Design review: an antibody Fv against a clostridial cupin domain-containing protein

The target is a cupin domain-containing protein from Clostridia, and the binder is an antibody Fv with a heavy chain variable domain (HC) and a light chain variable domain (LC). Residues are numbered sequentially along each chain shown.

Target sequence: MIRRKDELTKVVGPIEGGKGNITRELLIEGDELKNQAKVFAKLSVPVGGSVGLHEHNKDYEVYYILSGKGEVLDGDKIVQVNEGDVVYAINTKHYIENIGDEELVFLAVIINL

Starting design, HC then LC: VH: EVQLVESGGGLVQPGGSLRLSCAASGYDIDDGKTNWVRQAPGKGLEWMGWIHLSIDFIIYADSVKGRFTFSLDTSKSTAYLQMNSLRAEDTAVYYCARTLTGLLIAYWGQGTLVTVSS VL: DIQMTQSPSSLSASVGDRVTITCKASQNIDDNLAWYQQKPGKAPKALIYSADKLESGVPYRFSGSGSGTDFTLTISSLQPEDFATYYCQQNNDYPYTFGQGTKVEIK

Nothing here has been measured in a laboratory: the structures are computed, and each effect is called from a structure prediction model's own score for the interface.

The first round makes three changes to the starting design. HC T101I is in CDR-H3, where Thr101 rests against target Gly48. LC K53R is in CDR-L2, where Lys53 lies against target Asp101 and forms a salt bridge with it. LC N92W is in CDR-L3, where Asn92 only grazes target Gln80. Together they are favored by the calculation, and all three are carried forward. HC Ile101 now contacts target Val47, Gly100 and Asp101, LC Arg53 keeps the salt bridge, and LC Trp92 lies against Gln80. Elsewhere, HC His52 gains a hydrogen bond to target Glu97, LC Tyr49 gains one to Asp101, and the backbones of HC Gly102 and target Ile99 pair. The larger side chains at 101 and 92 probably help by covering more surface, but the round cannot divide the credit.

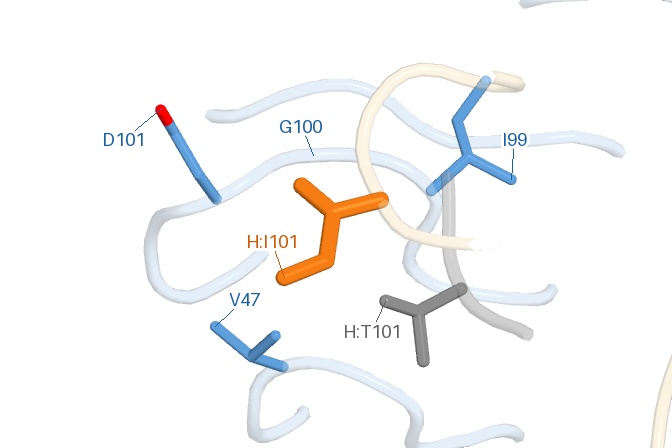
HC T101I beside target Val47, Ile99, Gly100 and Asp101, with the old side chain in gray, the new one in orange and the target's residues in blue. Throughout, dashed lines are the polar contacts of just the one model drawn; a bond that most other predictions lack is treated as absent in the text.

The next round tests HC K33N alone, in CDR-H1. Lys33 forms a salt bridge with target Glu71. The variant is expected to be a much weaker binder, and the best design so far stands. The model no longer places the antibody on the target with confidence, so no new contacts can be read. The likely reason is charge: asparagine is neutral and cannot replace lysine's salt bridge to an acid.

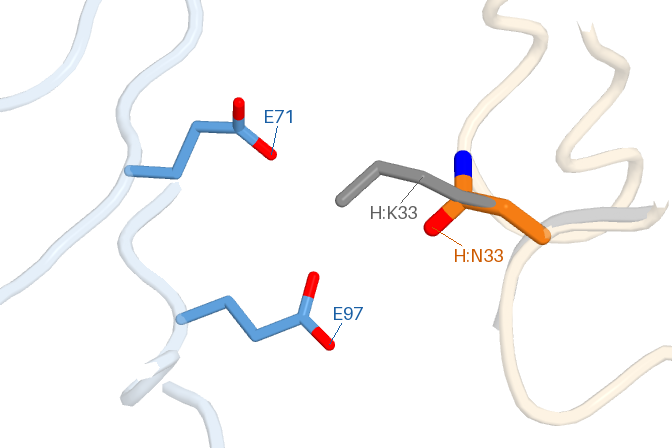
HC K33N, laid onto the earlier design, near target Glu71 and Glu97.

Two HC changes follow. H52Y is in CDR-H2, where His52 hydrogen-bonds to target Glu97. I105L is in CDR-H3, where Ile105 has no steady contact with the target. The calculation favors the pair, and both join the best design so far. Tyr52 keeps the hydrogen bond to Glu97 and also lies against that residue, while Leu105 still touches nothing on the target. Nearby, HC Asp31 trades its salt bridge with target Lys19 for a hydrogen bond from its own backbone to the same lysine. Tyrosine's larger ring may explain the added contact at Glu97, though the two changes are not tested apart.

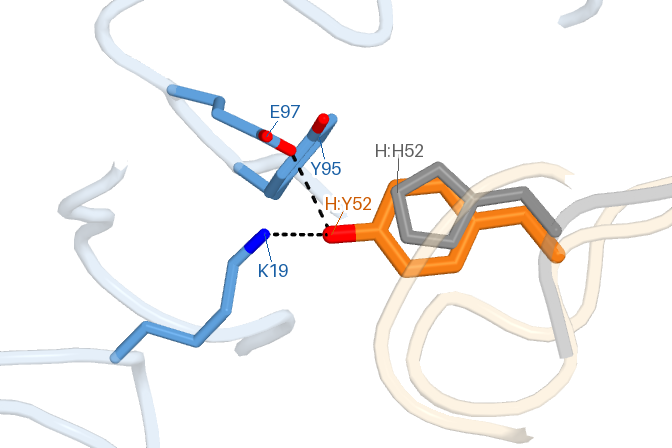
HC H52Y near target Lys19, Tyr95 and Glu97.

LC Y96W, in CDR-L3, is tried on its own. Tyr96 sits at the edge of the interface, just reaching target Glu71. The calculation sees essentially no difference, and the change is not kept. Trp96 makes no steady contact with the target. Since the tyrosine contributed so little contact, swapping one large aromatic for another plausibly has little to disturb.

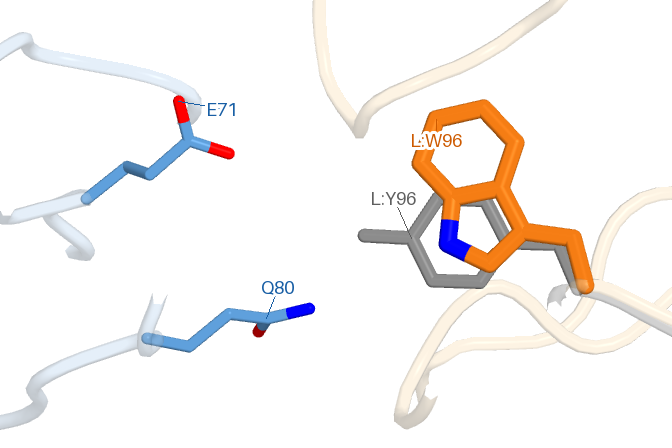
LC Y96W near target Glu71 and Gln80.

Next comes HC F57L, again a single change. Phe57, in CDR-H2, lies against target Leu73, Asp76 and Ile78. The leucine variant is disfavored, and phenylalanine stays. Leu57 still touches Ile78 but loses Leu73 and Asp76, and the hydrogen bond from LC Asn32 to target Gln80 disappears as well. Leucine is greasy enough for this patch, so the likely shortfall is size: it is smaller than phenylalanine and has no flat ring.

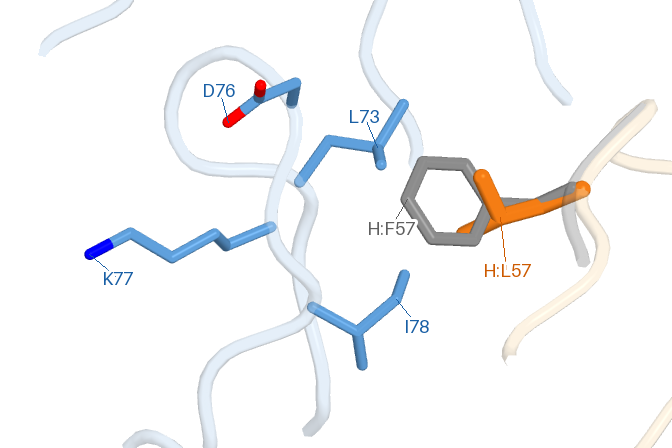
HC F57L near target Leu73, Asp76, Lys77 and Ile78.

Two greasy HC residues are then changed together. I55D is in CDR-H2, where Ile55 rests on target Tyr95. L103A is in CDR-H3, where Leu103 lies against target Gln80 and Ile99. This double variant is expected to be a far weaker binder, and it is dropped. The model gives no reliable placement from which to read contacts. Both changes remove greasy surface, one by adding a charge and the other by shrinking the side chain, so either or both could be responsible.

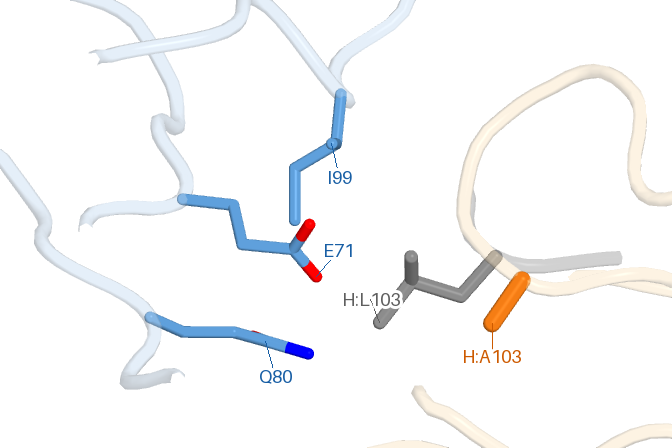
HC L103A near target Glu71, Gln80 and Ile99.

Another round at position 55 combines HC I55R with HC G102Y and LC Y94R. Ile55 still rests on target Tyr95, the backbone of Gly102 pairs with that of target Ile99, and LC Tyr94, in CDR-L3, lies against target Ile78. The calculation strongly disfavors the trio, so the best design so far is unchanged. The new contacts look rich. Arg55 touches Tyr95, hydrogen-bonds to target Ser50 and forms a salt bridge with Glu97. Tyr102 keeps the backbone pairing and reaches target Lys69, Gly100 and Asp101. The side chain of LC Arg94 hydrogen-bonds to the backbone of target Asp76, but its contact with Ile78 is gone, and HC Ile101 loses Val47 and Asp101. These contacts do not explain so large a drop, and a longer contact list is evidently no guarantee of a better prediction.

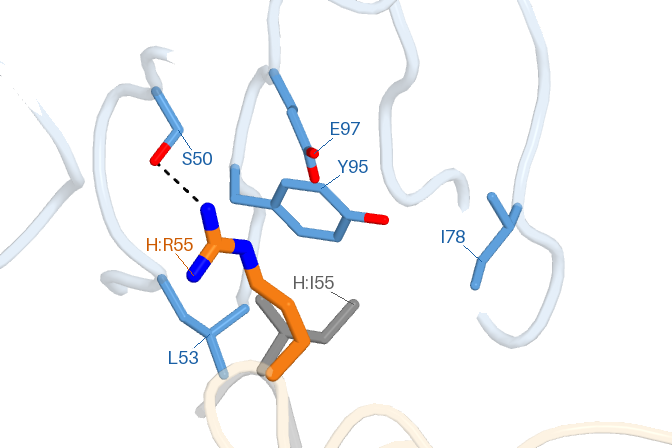
HC I55R near target Ser50, Leu53, Ile78, Tyr95 and Glu97.

Three changes come next: HC F57D, LC D31S and LC Y94Q. Phe57 covers target Leu73, Asp76 and Ile78; LC Asp31, in CDR-L1, forms a salt bridge with target Lys69; and LC Tyr94 lies against Ile78. The combination is expected to bind much more weakly, and none of it is kept. Confidence in the placement is lost, so the new side chains cannot be assigned contacts. An acid at HC 57 would sit in a greasy patch close to target Asp76, a plausible problem, but the two LC changes also remove contacts and may share the blame.

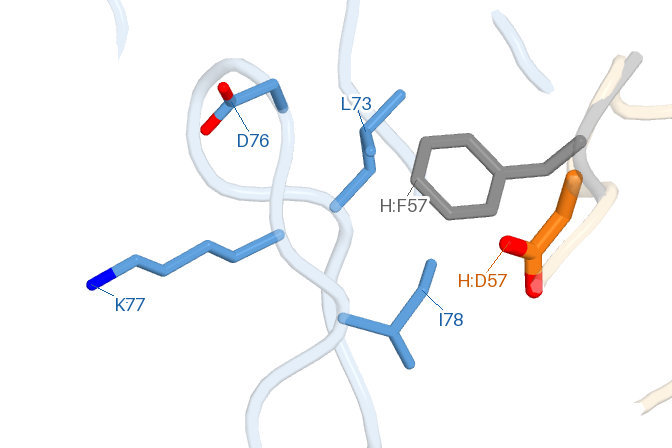
HC F57D, laid onto the earlier design, near target Leu73, Asp76, Lys77 and Ile78.

The following round changes HC D31S, G102I and L103V. Asp31 touches target Lys19 and hydrogen-bonds to it through its backbone, Gly102 pairs backbone to backbone with target Ile99, and Leu103 lies against Gln80 and Ile99. The set is strongly disfavored and goes no further. Ser31 keeps the backbone hydrogen bond. Ile102 touches target Gly100 and Asp101 but loses the pairing with Ile99, while Val103 only brushes Ile99. The backbone hydrogen bond from LC Asn91 to Gln80 is lost too. Valine's shorter side chain probably accounts for the thinner contact at 103, but the drop cannot be pinned on one change.

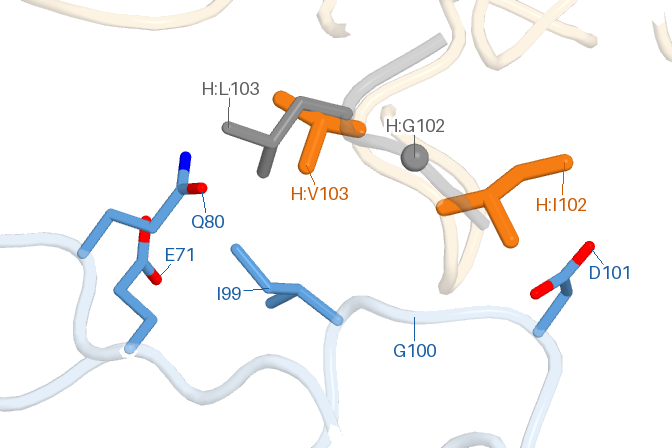
HC G102I and L103V near target Glu71, Gln80, Ile99, Gly100 and Asp101.

HC position 33 returns with K33Y, alone. Lys33 still holds its salt bridge with target Glu71. The tyrosine variant is predicted to be a far weaker binder, so lysine remains. Once more the model cannot settle on a placement. Tyrosine brings bulk and a polar group but no positive charge, which suggests that charge is what matters opposite Glu71.

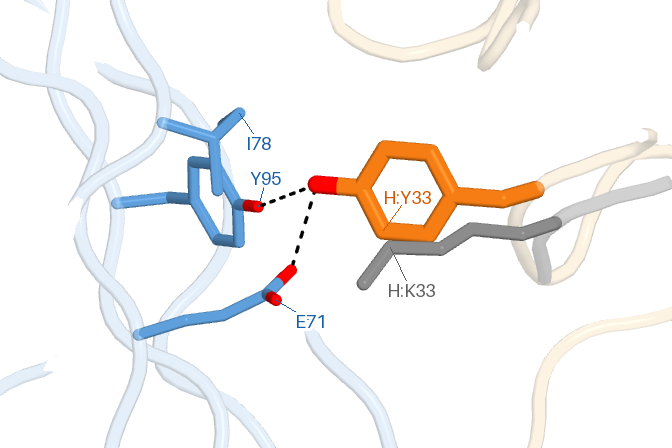
HC K33Y near target Glu71, Ile78 and Tyr95.

HC L100G is also a single change. Leu100 is in CDR-H3 but has no steady contact with the target. Glycine is favored by the calculation here and enters the best design so far. Gly100 touches nothing on the target either, and the neighboring HC Ile101 even gives up its contact with target Gly100. The contacts therefore do not account for the gain; glycine's greater backbone freedom may help the loop settle, but that is a guess.

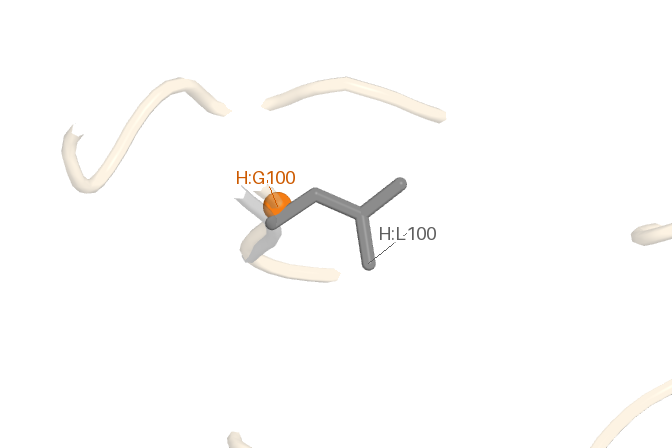
HC L100G, with no target residue close enough to be drawn.

Two LC changes are paired next, Y49D and Y96K. Tyr49 is a framework residue that lies against target Asp101 and hydrogen-bonds to it; Tyr96 just reaches Glu71. The pair is disfavored and set aside. Neither new side chain has a steady contact with the target. LC Tyr94 gains a hydrogen bond to Glu71, but the HC backbone bonds at Asp31 and Gly102 are lost, as is the contact between HC Leu103 and Gln80. An acid at LC 49 would probably be repelled by Asp101, though the round does not separate it from Y96K.

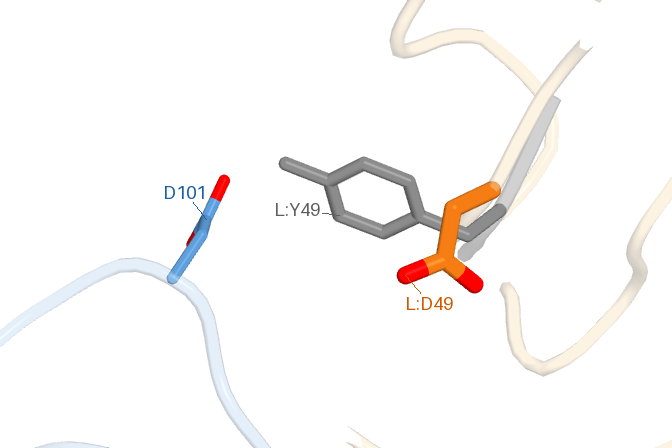
LC Y49D near target Asp101.

HC I101F is tried by itself. Ile101 lies against target Val47 and Asp101. Phenylalanine is expected to make a weaker binder, and isoleucine stays. Phe101 touches the same two residues, so the contacts do not show why. The bulkier ring may simply fit less well.

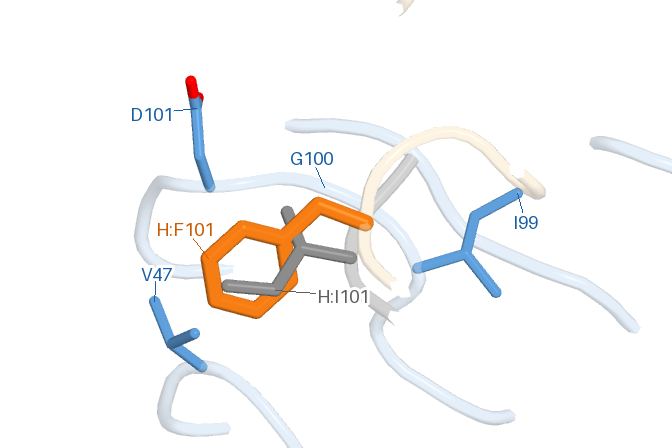
HC I101F near target Val47, Ile99, Gly100 and Asp101.

Two CDR-H2 changes are made together, HC Y52H and F57K. Tyr52 touches target Glu97 and hydrogen-bonds to it, and Phe57 covers Leu73, Asp76 and Ile78. The calculation disfavors the double variant, and both original residues remain. His52 now only skims Glu97. The side chain of Lys57 hydrogen-bonds to the backbone of Asp76 and still touches Ile78, but loses Leu73. The backbone bond from HC Asp31 to Lys19 and the LC Asn32 bond to Gln80 also go. Lysine's charged, ringless chain probably covers a greasy patch less well than phenylalanine, but the two changes cannot be separated.

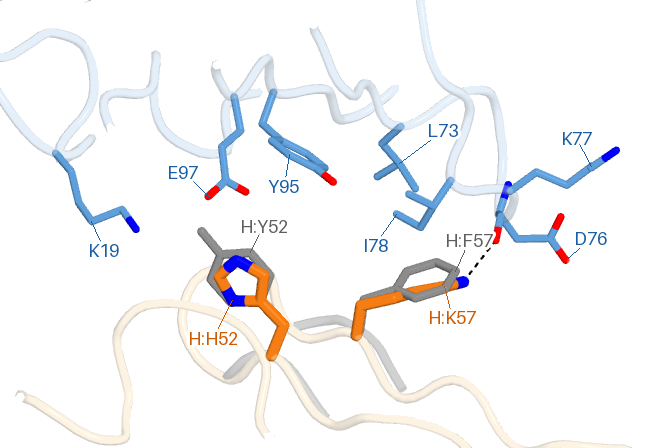
HC F57K and Y52H near target Lys19, Leu73, Asp76, Lys77, Ile78, Tyr95 and Glu97.

Three lysines are then introduced at once: HC W50K, HC I101K and LC R53K. Trp50, in CDR-H2, lies against target Ile78; Ile101 touches Val47 and Asp101; and LC Arg53 forms a salt bridge with Asp101. A much weaker binder is expected, and the changes are rejected. HC Lys50 hardly meets Ile78, whereas HC Lys101 touches Val47, Gly100 and Asp101, and LC Lys53 keeps the salt bridge. HC Lys33 gains a salt bridge with Glu97, while HC Phe57 loses Asp76 and LC Trp92 loses Gln80. Replacing a large aromatic with lysine at HC 50 is a likely contributor, but not an isolated one.

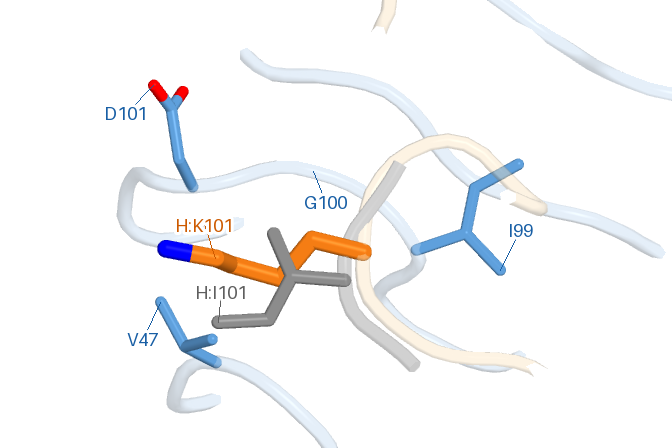
HC I101K near target Val47, Ile99, Gly100 and Asp101.

The overall best is therefore the design that takes in HC L100G, carrying HC H52Y, L100G, T101I and I105L with LC K53R and N92W. It is predicted to be a much stronger binder than the starting design.

Final design, HC then LC: VH: EVQLVESGGGLVQPGGSLRLSCAASGYDIDDGKTNWVRQAPGKGLEWMGWIYLSIDFIIYADSVKGRFTFSLDTSKSTAYLQMNSLRAEDTAVYYCARTGIGLLLAYWGQGTLVTVSS VL: DIQMTQSPSSLSASVGDRVTITCKASQNIDDNLAWYQQKPGKAPKALIYSADRLESGVPYRFSGSGSGTDFTLTISSLQPEDFATYYCQQNWDYPYTFGQGTKVEIK

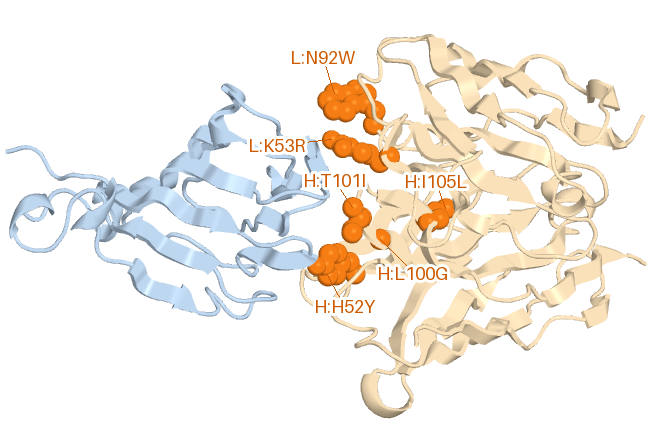
The whole final complex, with the target in pale blue, the binder in pale orange and the side chains that differ from the start as orange spheres.

What this target wants, as far as the predictions go, is a greasy center held in place by well-matched charges. The firmest lesson is HC 33, which needs a positive charge opposite Glu71: asparagine and tyrosine, each tested alone, are both strongly disfavored. HC 57 needs a large aromatic over Leu73, Asp76 and Ile78; leucine alone falls short, and aspartate and lysine fare poorly in combinations. HC 101 favors isoleucine over phenylalanine, so more bulk is not always better.

Other positions carry more doubt, because their changes came in groups. The predictions favor keeping greasy side chains at HC 55 and 103, tryptophan at HC 50, glycine at HC 102 and tyrosine at HC 52 beside Glu97. On the light chain, they favor a positive residue at 53 and tyrosine at 49, both facing Asp101, with Asp31 facing Lys69, Trp92 on Gln80 and Tyr94 on Ile78. LC 96 seems to tolerate a change of aromatic. Glycine at HC 100 is worth keeping, even though its benefit is unexplained.

What to avoid is losing the charge at HC 33, putting charged side chains into the greasy patch around Ile78, and placing an acid near Asp101. It is also unwise to trust a variant merely because it shows more contacts.